Mutations in a nanobody directed at a bacteriophage head-tail adaptor

The target was a bacteriophage head-tail adaptor from Bacteroides, and the sequence used may represent one domain of it. The site lay mainly on β-strands bearing both hydrophobic and charged side chains, with a contribution from a nearby loop.

Target sequence: MRAALLREFIIIYRYENIQSETGQITKEKKEIALLRAYRLKSTGQNKEVAKELFDSQSIVFQIRYFPDIQDSDIISYKDTEYKITFIDENIWDRTLKITVQKINK

Starting binder, a 124-residue nanobody: QVQLVESGGGLVQAGGSLKVSCAASGRAVSEYMMAWFRQAPGKEREFVSGIRFLGTTYYADSVKGRFTISRDNTKNTVSLQMDSLKPEDTAVYYCAAAGYYRGDYSSEDSYDYWGQGTQVTVSS

Co-folded model of the target and the binder:
């Protein structure tokens, strides 16, 4: 994958259990990485085919292989959080395509 | 891939101040978790200070309150301001970078890229 295509930034967050001085366990969101990403384009092409792809809240990012990514990680992009719905590894070029969906409140 | 070059080391009297800087090339310093380590002759390399992707800073207990890490995204540098220097601070200071957090910011094994080091000598 060519570096010139990696114009977006995403932050990977992961929840960790943290034990307090009193022994109580809480969950804290920790930043794992700040990665360059290519947002795969869909503009102008499958808009008429929005039958199922009416996922205006859904994005596919292509990143360089990142060995520590987990399905439960949270992706932050332009101050909006997304859950990972699919990770597709391309072994041939050592990249990942991650499909993410906006987290609704 | 990032390349790191330290500068600013030298000889300083105890109680004095010195600033070391780490210039990065290839990628922006904000894409990395950055740290300073130091190694005195005959000792293990030890964590001094770190700064994470979004700017959170960490310090070893032995330097807390005396050293300040900072990042300048315009110059693409990470710097360590060292005040109230002691002879025990004498060491080669190394800049290090990691592309992701591995759960232990204070371990040298958490970092992939290293500079060549700059010597800081604190005379009594």
């Amino acid at each position: 994958m060519r570096a010139a295509l990696l114009r977006e930034f995403i932050i990977i967050y992961r929840y960790e259990n943290i034990q307090s001085e009193t022994g109580q366990i809480t969950k804290e969101k920790k930043e794992i990485a700040l990665l360059r990403a290519y947002r795969l384009k869909s503009t102008g092409q499958n808009k008429e085919v929005a039958k199922e792809l009416f996922d205006s809240q859904s994005i596919v990012f292509q990143i360089r292989y990142f060995p520590d990514i987990q399905d439960s990680d949270i992706i932050s992009y332009k101050d909006t959080e997304y859950k990972i719905t699919f990770i597709d590894e391309n072994i041939w070029d050592r990249t990942l395509k991650i499909t993410v969906q906006k987290i609704n409140k | 891939q990032v390349q790191l070059v330290e500068s600013g080391g030298g000889l300083v009297q105890a109680g004095g101040s010195l600033k070391v800087s780490c210039a990065a090339s290839g990628r922006a310093v904000s894409e990395y978790m950055m740290a300073w380590f130091r190694q005195a002759p005959g000792k293990e390399r030890e964590f001094v200070s770190g700064i994470r992707f979004l700017g959170t800073t960490y310090y070893a207990d032995s330097v807390k309150g005396r050293f300040t890490i900072s990042r300048d995204n315009t110059k693409n540098t990470v710097s360590l301001q060292m005040d109230s220097l002691k002879p025990e601070d004498t060491a080669v200071y190394y800049c290090a970078a990691a592309g992701y957090y591995r759960g232990d910011y204070s371990s040298e094994d958490s970092y992939d890229y290293w500079g060549q080091g700059t010597q800081v000598t604190v005379s009594s």

All structures and binding outcomes described here were predicted computationally, and none was measured. Numbering is sequential along each chain rather than by an antibody scheme. Each round mutated the parent sequence, meaning the best binder so far, and was compared with it.

In the starting model, binder CDR2 residues F53 and L54 covered target I11 and E31 to L34, while binder R52 formed a salt bridge with target E31. In CDR3, Y100 and Y101 met target I32.

1. Where L54→V + Y101→E was made, the binder's predicted affinity slipped. Binder L54 had rested against target I11 and E31, and binder Y101 against target I32, with which it shared a backbone hydrogen bond. The variant could not be placed reliably. Valine's shorter reach and a carboxylate beside isoleucine may each have weakened the nonpolar packing.

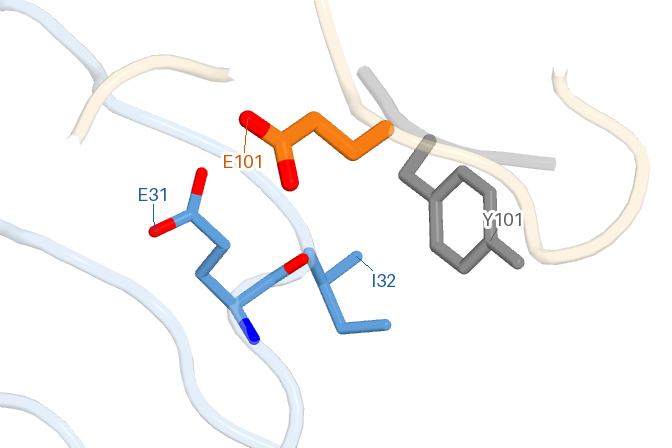
Y101→E overlaid on the parent pose near target E31 and I32, with the old side chain gray, the new one orange and target residues blue. Here and below, any dashes link polar atoms that lie close in one sampled model; only those that persist from model to model count as bonds in the text.

2. The model indicated that G99→I + Y100→R weakened the interface. Binder G99 had grazed target A33, while binder Y100 had lain against target I32, F66 and D68. No dependable pose emerged. Isoleucine may have strained the loop, or arginine may have replaced the aromatic ring poorly despite the nearby aspartate.

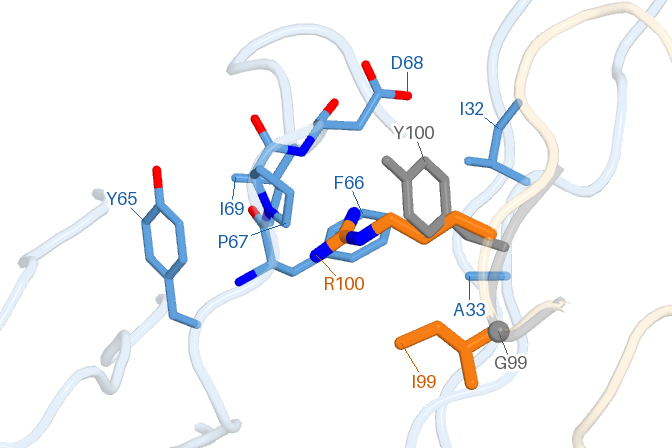
G99→I + Y100→R overlaid on the parent pose near target I32, A33, F66 and D68.

3. Introducing L54→G + Y100→L lowered the predicted affinity. Glycine removed the side chain that had covered target I11, and leucine replaced the ring beside target F66. The binder's position became uncertain, plausibly because both loops offered less surface to bury.

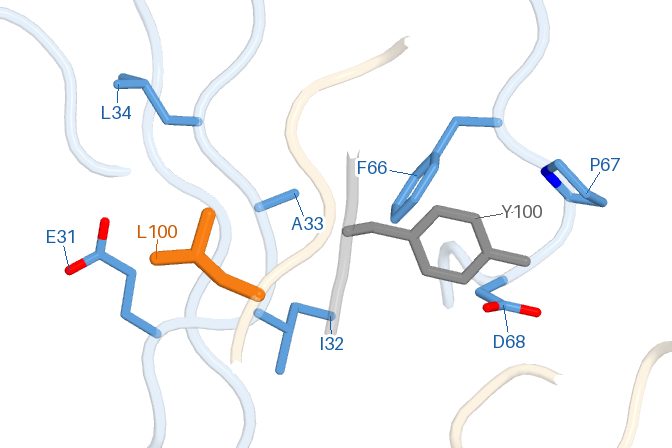
Y100→L with target I32, A33, F66 and D68.

4. With S30→G + S106→Y, predicted affinity climbed, and the variant became the parent sequence. Binder position 30 only brushed target L34 before and after, and position 106 had no persistent contact in either model. Binder R52 lost its salt bridge, hydrogen bond and packing with target E31. The contacts did not explain the gain, but suggested that the salt bridge was dispensable.

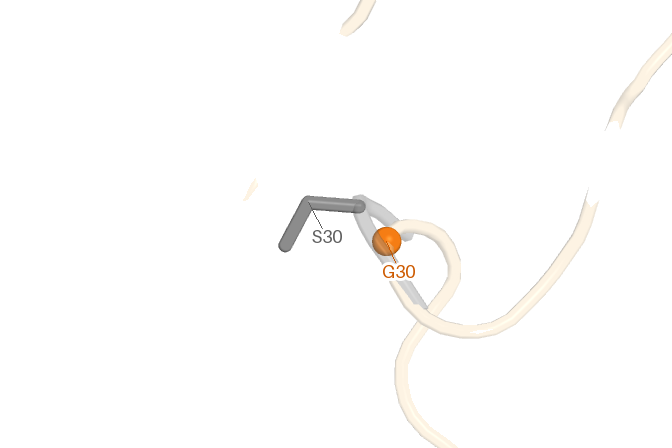
S30→G, with no target residue near enough to be drawn.

5. In the model, R52→H + Y101→F greatly weakened the interface. Binder R52 had by then been only marginally in contact, whereas binder Y101 had packed against target K30 and I32 and hydrogen-bonded to target E16. The variant found no clear binding mode. Loss of the tyrosine hydroxyl was a possible cause, although histidine's effect was not separated.

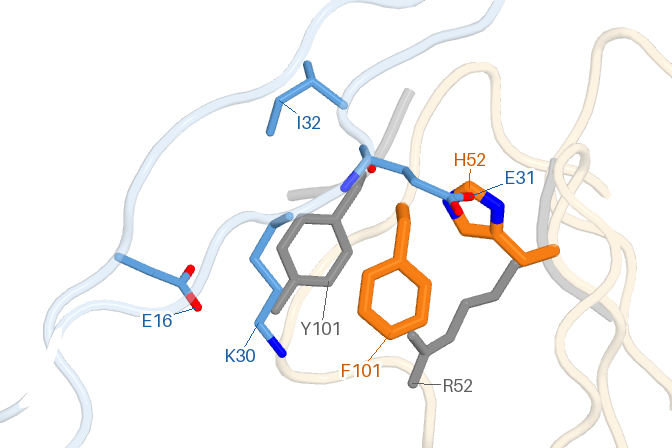
R52→H + Y101→F overlaid on the parent pose near target E16, K30, E31 and I32.

6. Introducing R52→G + F53→Y sharply lowered the expected affinity. Binder F53 had covered the hydrophobic target residues I32, A33 and L34. The mutations added a hydroxyl to that ring and removed a large neighbouring side chain, possibly unsettling CDR2. No reliable complex was obtained to show which mattered.

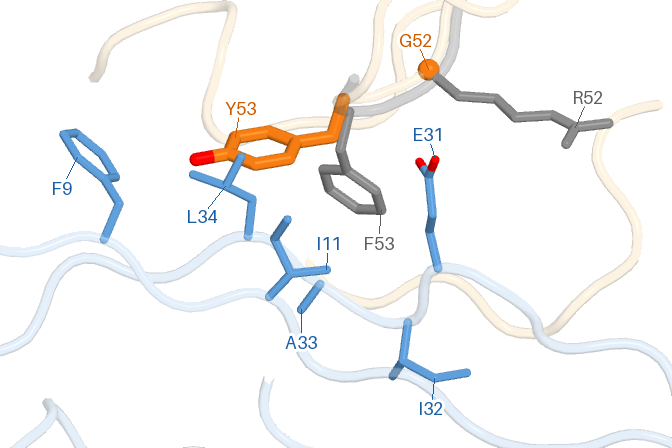
R52→G + F53→Y overlaid on the parent pose near target F9, I11 and E31 to L34.

7. Where M33→L + R52→G + F53→Y was made, predicted affinity rose, and all three mutations were carried forward. Binder Y53 lay against target I11, E31, A33 and L34, with a hydrogen bond from its backbone to target E31. Binder L54 gained packing against target Y13 and S76, and the backbone of binder T56 bonded to target E31. Binder R27 no longer sat near the like charge of target R64, and binder Y100 left target D68. Only M33→L distinguished this variant from round 6, so leucine made the difference in this background. Since it merely grazed target E31, it probably acted indirectly, perhaps by supporting the altered CDR2.

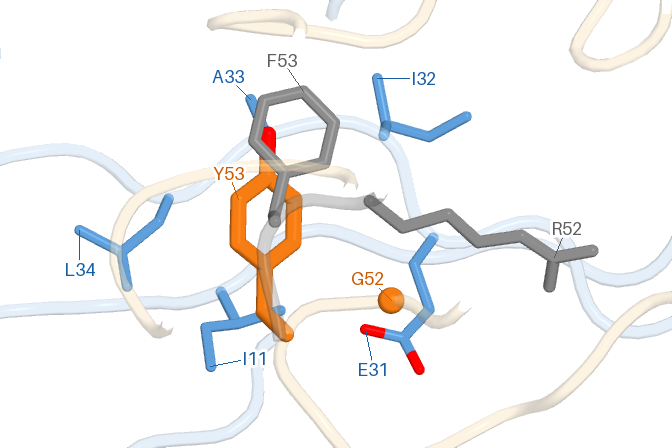
R52→G + F53→Y with target I11 and E31 to L34.

8. According to the model, L33→A + L54→G + Y58→L severely weakened the interface. Binder L54 had nestled among target I11, Y13, E31 and S76, while binder Y58 had leaned on target E28 and hydrogen-bonded to the backbone of target K29. The variant had no well-defined pose. Smaller side chains probably sacrificed direct packing, along with any support from binder L33.

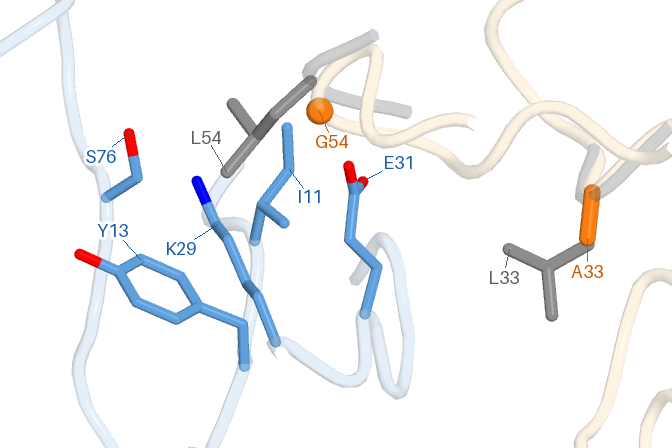
L33→A + L54→G overlaid on the parent pose near target I11, Y13, E31 and S76.

9. Introducing E31→R + G55→Y into the binder raised its predicted affinity and gave a new parent sequence. Binder E31 had made no lasting contact, but arginine lay against target F9, a pairing that can provide cation–π attraction. Binder Y55, like the glycine before it, only skimmed target E31, and binder T56 gained packing against target K29. The arginine contact was a plausible contributor, though neither mutation was tested alone.

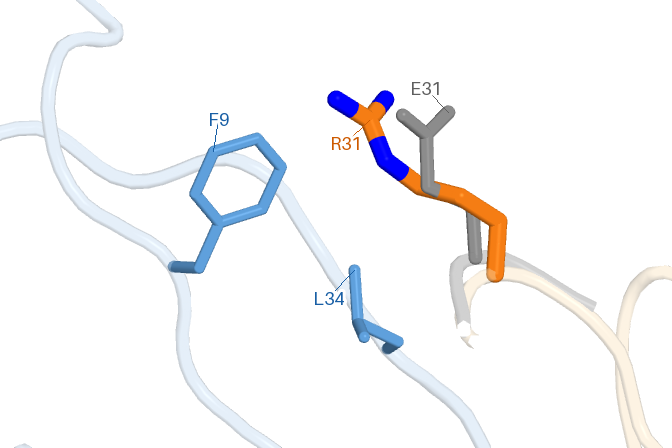
Binder E31→R with target F9 and L34.

10. With G30→S + G99→R + Y105→G, predicted affinity fell steeply. Binder Y105 had rested on target K30 and hydrogen-bonded to the backbone of target E31, whereas binder G30 and G99 had made little or no contact. The complex became uncertain. Either the missing tyrosine or altered loop conformations could have been responsible.

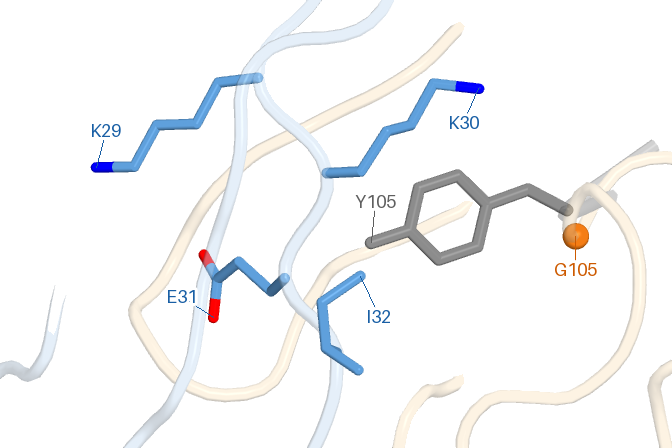
Y105→G overlaid on the parent pose near target K29 to I32.

11. The model indicated that L54→S + Y101→W left the interface much weaker. No trustworthy pose remained. Serine was probably too small and polar to replace leucine against target I11 and Y13. Tryptophan, bulkier than tyrosine and lacking its hydroxyl, may have fitted poorly among target E16, K30 and I32.

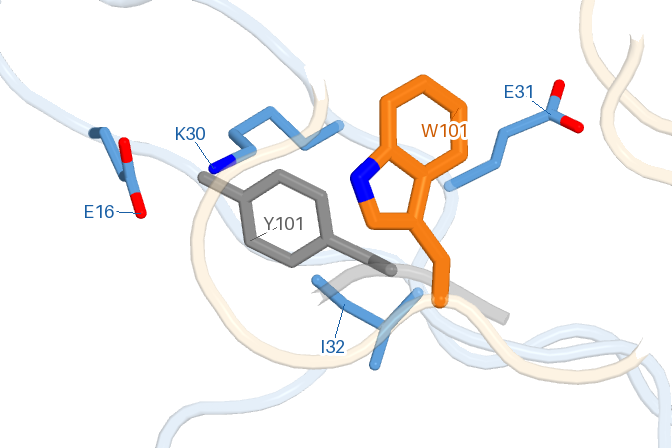
Y101→W with target E16, K30, E31 and I32.

12. Introducing Y58→H + Y105→F greatly lowered the computed affinity. Binder Y58 and Y105 had hydrogen-bonded to the target backbone at K29 and E31, respectively, and the variant could not be positioned with certainty. Both replacements kept a ring but lacked the hydroxyl, so they may have occupied the space without satisfying those backbone groups.

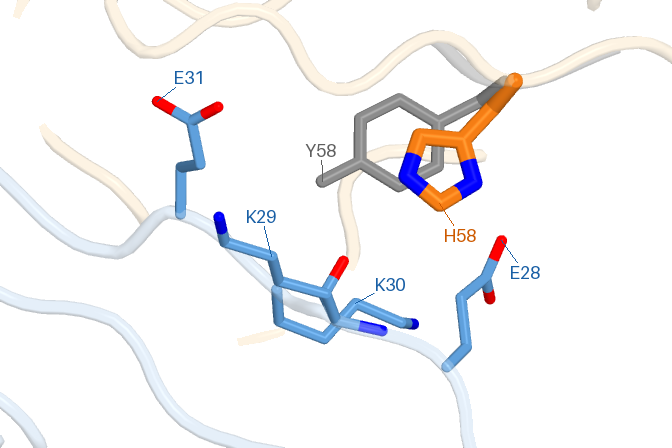
Y58→H overlaid on the parent pose near target E28 to E31.

13. Where Y55→F + T56→S + Y101→S was made, predicted affinity dropped sharply. Binder Y55 had been peripheral, but binder T56 had packed against target K29 and E31 and hydrogen-bonded to the latter. The variant's placement was unresolved. The serines kept hydroxyls but lacked the threonine methyl and the ring that had covered target K30 and I32, suggesting a loss of packing.

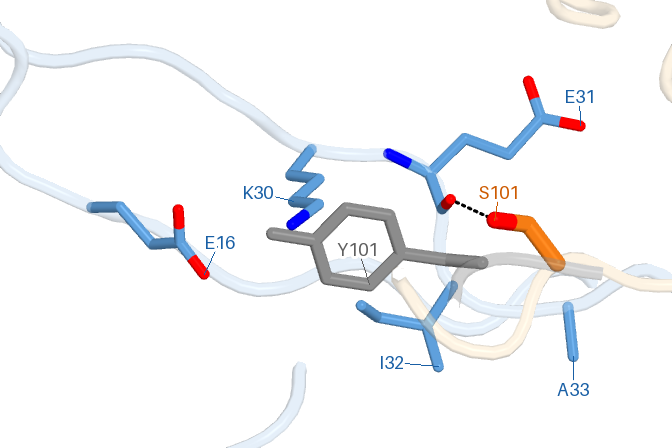
Y101→S with target E16 and K30 to A33.

14. In the model, Y58→R + G99→R + Y105→G strengthened the interface, and the variant became the parent sequence. Binder R58 only brushed target E28, and binder R99 and G105 had no steady partners. The hydrogen bonds of both replaced tyrosines disappeared, as did that between binder Y101 and target E16. The contacts thus did not explain the gain, although added positive charge may have suited the target's glutamates. Round 10 had shared G99→R + Y105→G, so the difference lay in keeping G30, adding R58, or both. Neither tyrosine was essential in this combination, despite round 12.

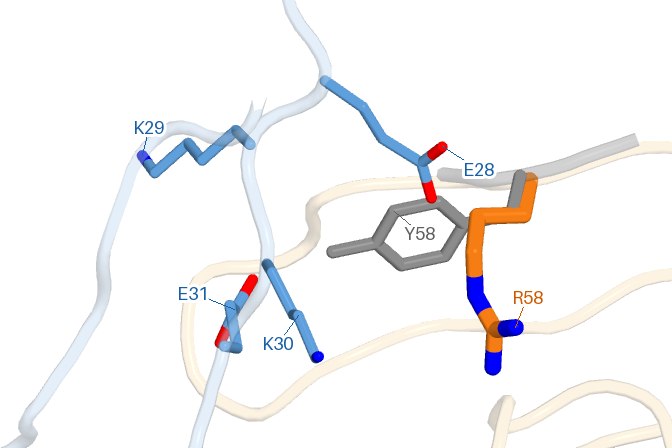
Y58→R with target E28 to E31.

15. Introducing R31→E + Y55→G, the reverse of round 9, greatly lowered the predicted affinity. The binder shifted on the target. Its residue 31 left target F9 to lie against target L40, with a backbone hydrogen bond to target K97, and binder G55 ended up beside target D93. This suggested that R31, Y55 or both helped hold the binder at its site.

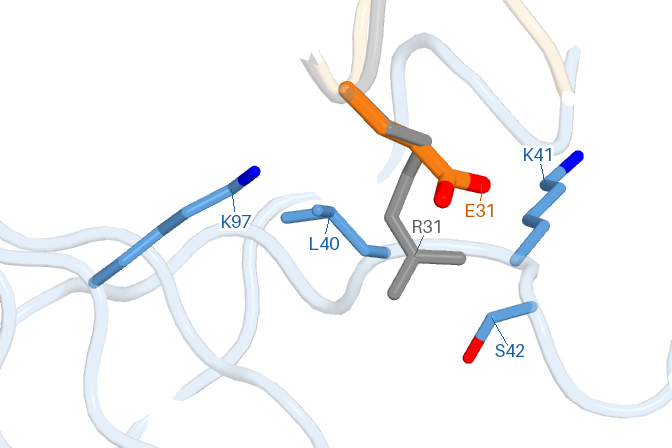
Binder R31→E near target L40, K41, S42 and K97, with the parent overlaid on the variant's pose.

16. With G52→I + L54→T + Y101→L, predicted affinity fell far below that of the parent sequence. No convincing complex was produced. Isoleucine may have crowded CDR2 near target E31, threonine offered less hydrophobic reach toward target I11 and Y13, and leucine lacked the flat ring that had lain on target K30 and I32. Their individual effects were not separated.

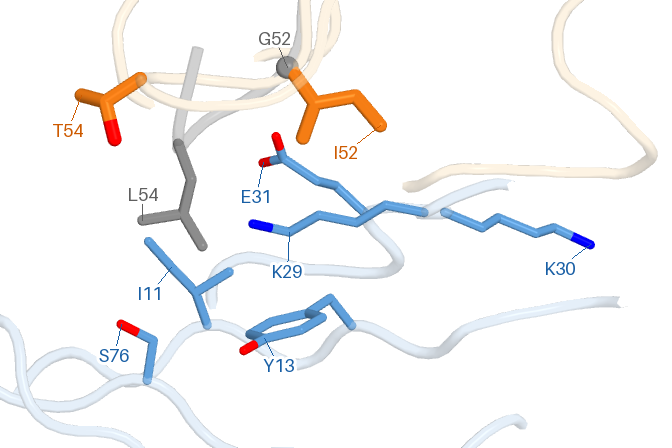
G52→I + L54→T overlaid on the parent pose near target I11, Y13, E31 and S76.

The best design came from round 14 and combined the mutations of rounds 4, 7, 9 and 14. It was predicted to bind far better than the starting nanobody, and its interface was modelled with confidence.

Final sequence: QVQLVESGGGLVQAGGSLKVSCAASGRAVGRYLMAWFRQAPGKEREFVSGIGYLYTTRYADSVKGRFTISRDNTKNTVSLQMDSLKPEDTAVYYCAAARYYRGDGYSEDSYDYWGQGTQVTVSS

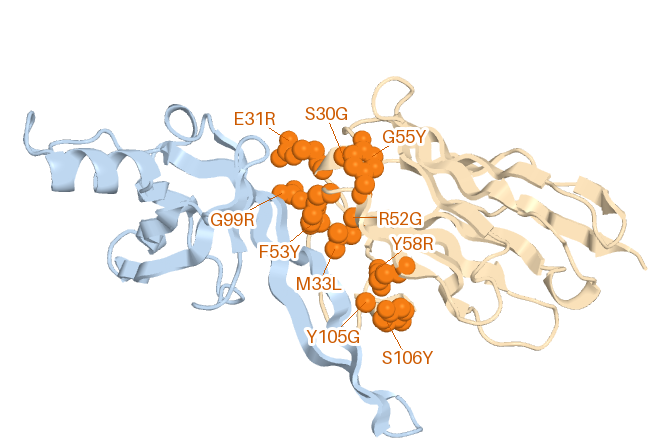
The final complex, with the target pale blue, the binder pale orange and side chains that differ from the start as orange spheres.

The predictions favored a binder that gripped the target strand around E31 and I32 through backbone hydrogen bonds flanked by nonpolar packing. In CDR2, this meant aromatic Y53 over target I11 and E31 to L34, hydrophobic L54 against target I11, Y13 and S76, and T56 packing on target K29 while hydrogen-bonding to target E31. In CDR3, it meant aromatic Y100 against target A33, L35 and F66, and Y101 against target K30 and I32. Binder R31 on target F9 and a hydrogen bond from binder Y106 to target E28 completed the interface. Some preferences depended on context: binder G52 and Y53 were favored with L33, and R99 and G105 with G30 and R58.

The predictions disfavored every variant that shortened binder L54 or replaced Y100 or Y101, even with another aromatic residue at 101, as well as the joint return to binder E31 and G55. Because these mutations always came with others, the evidence applied more firmly to the combinations than to any single residue.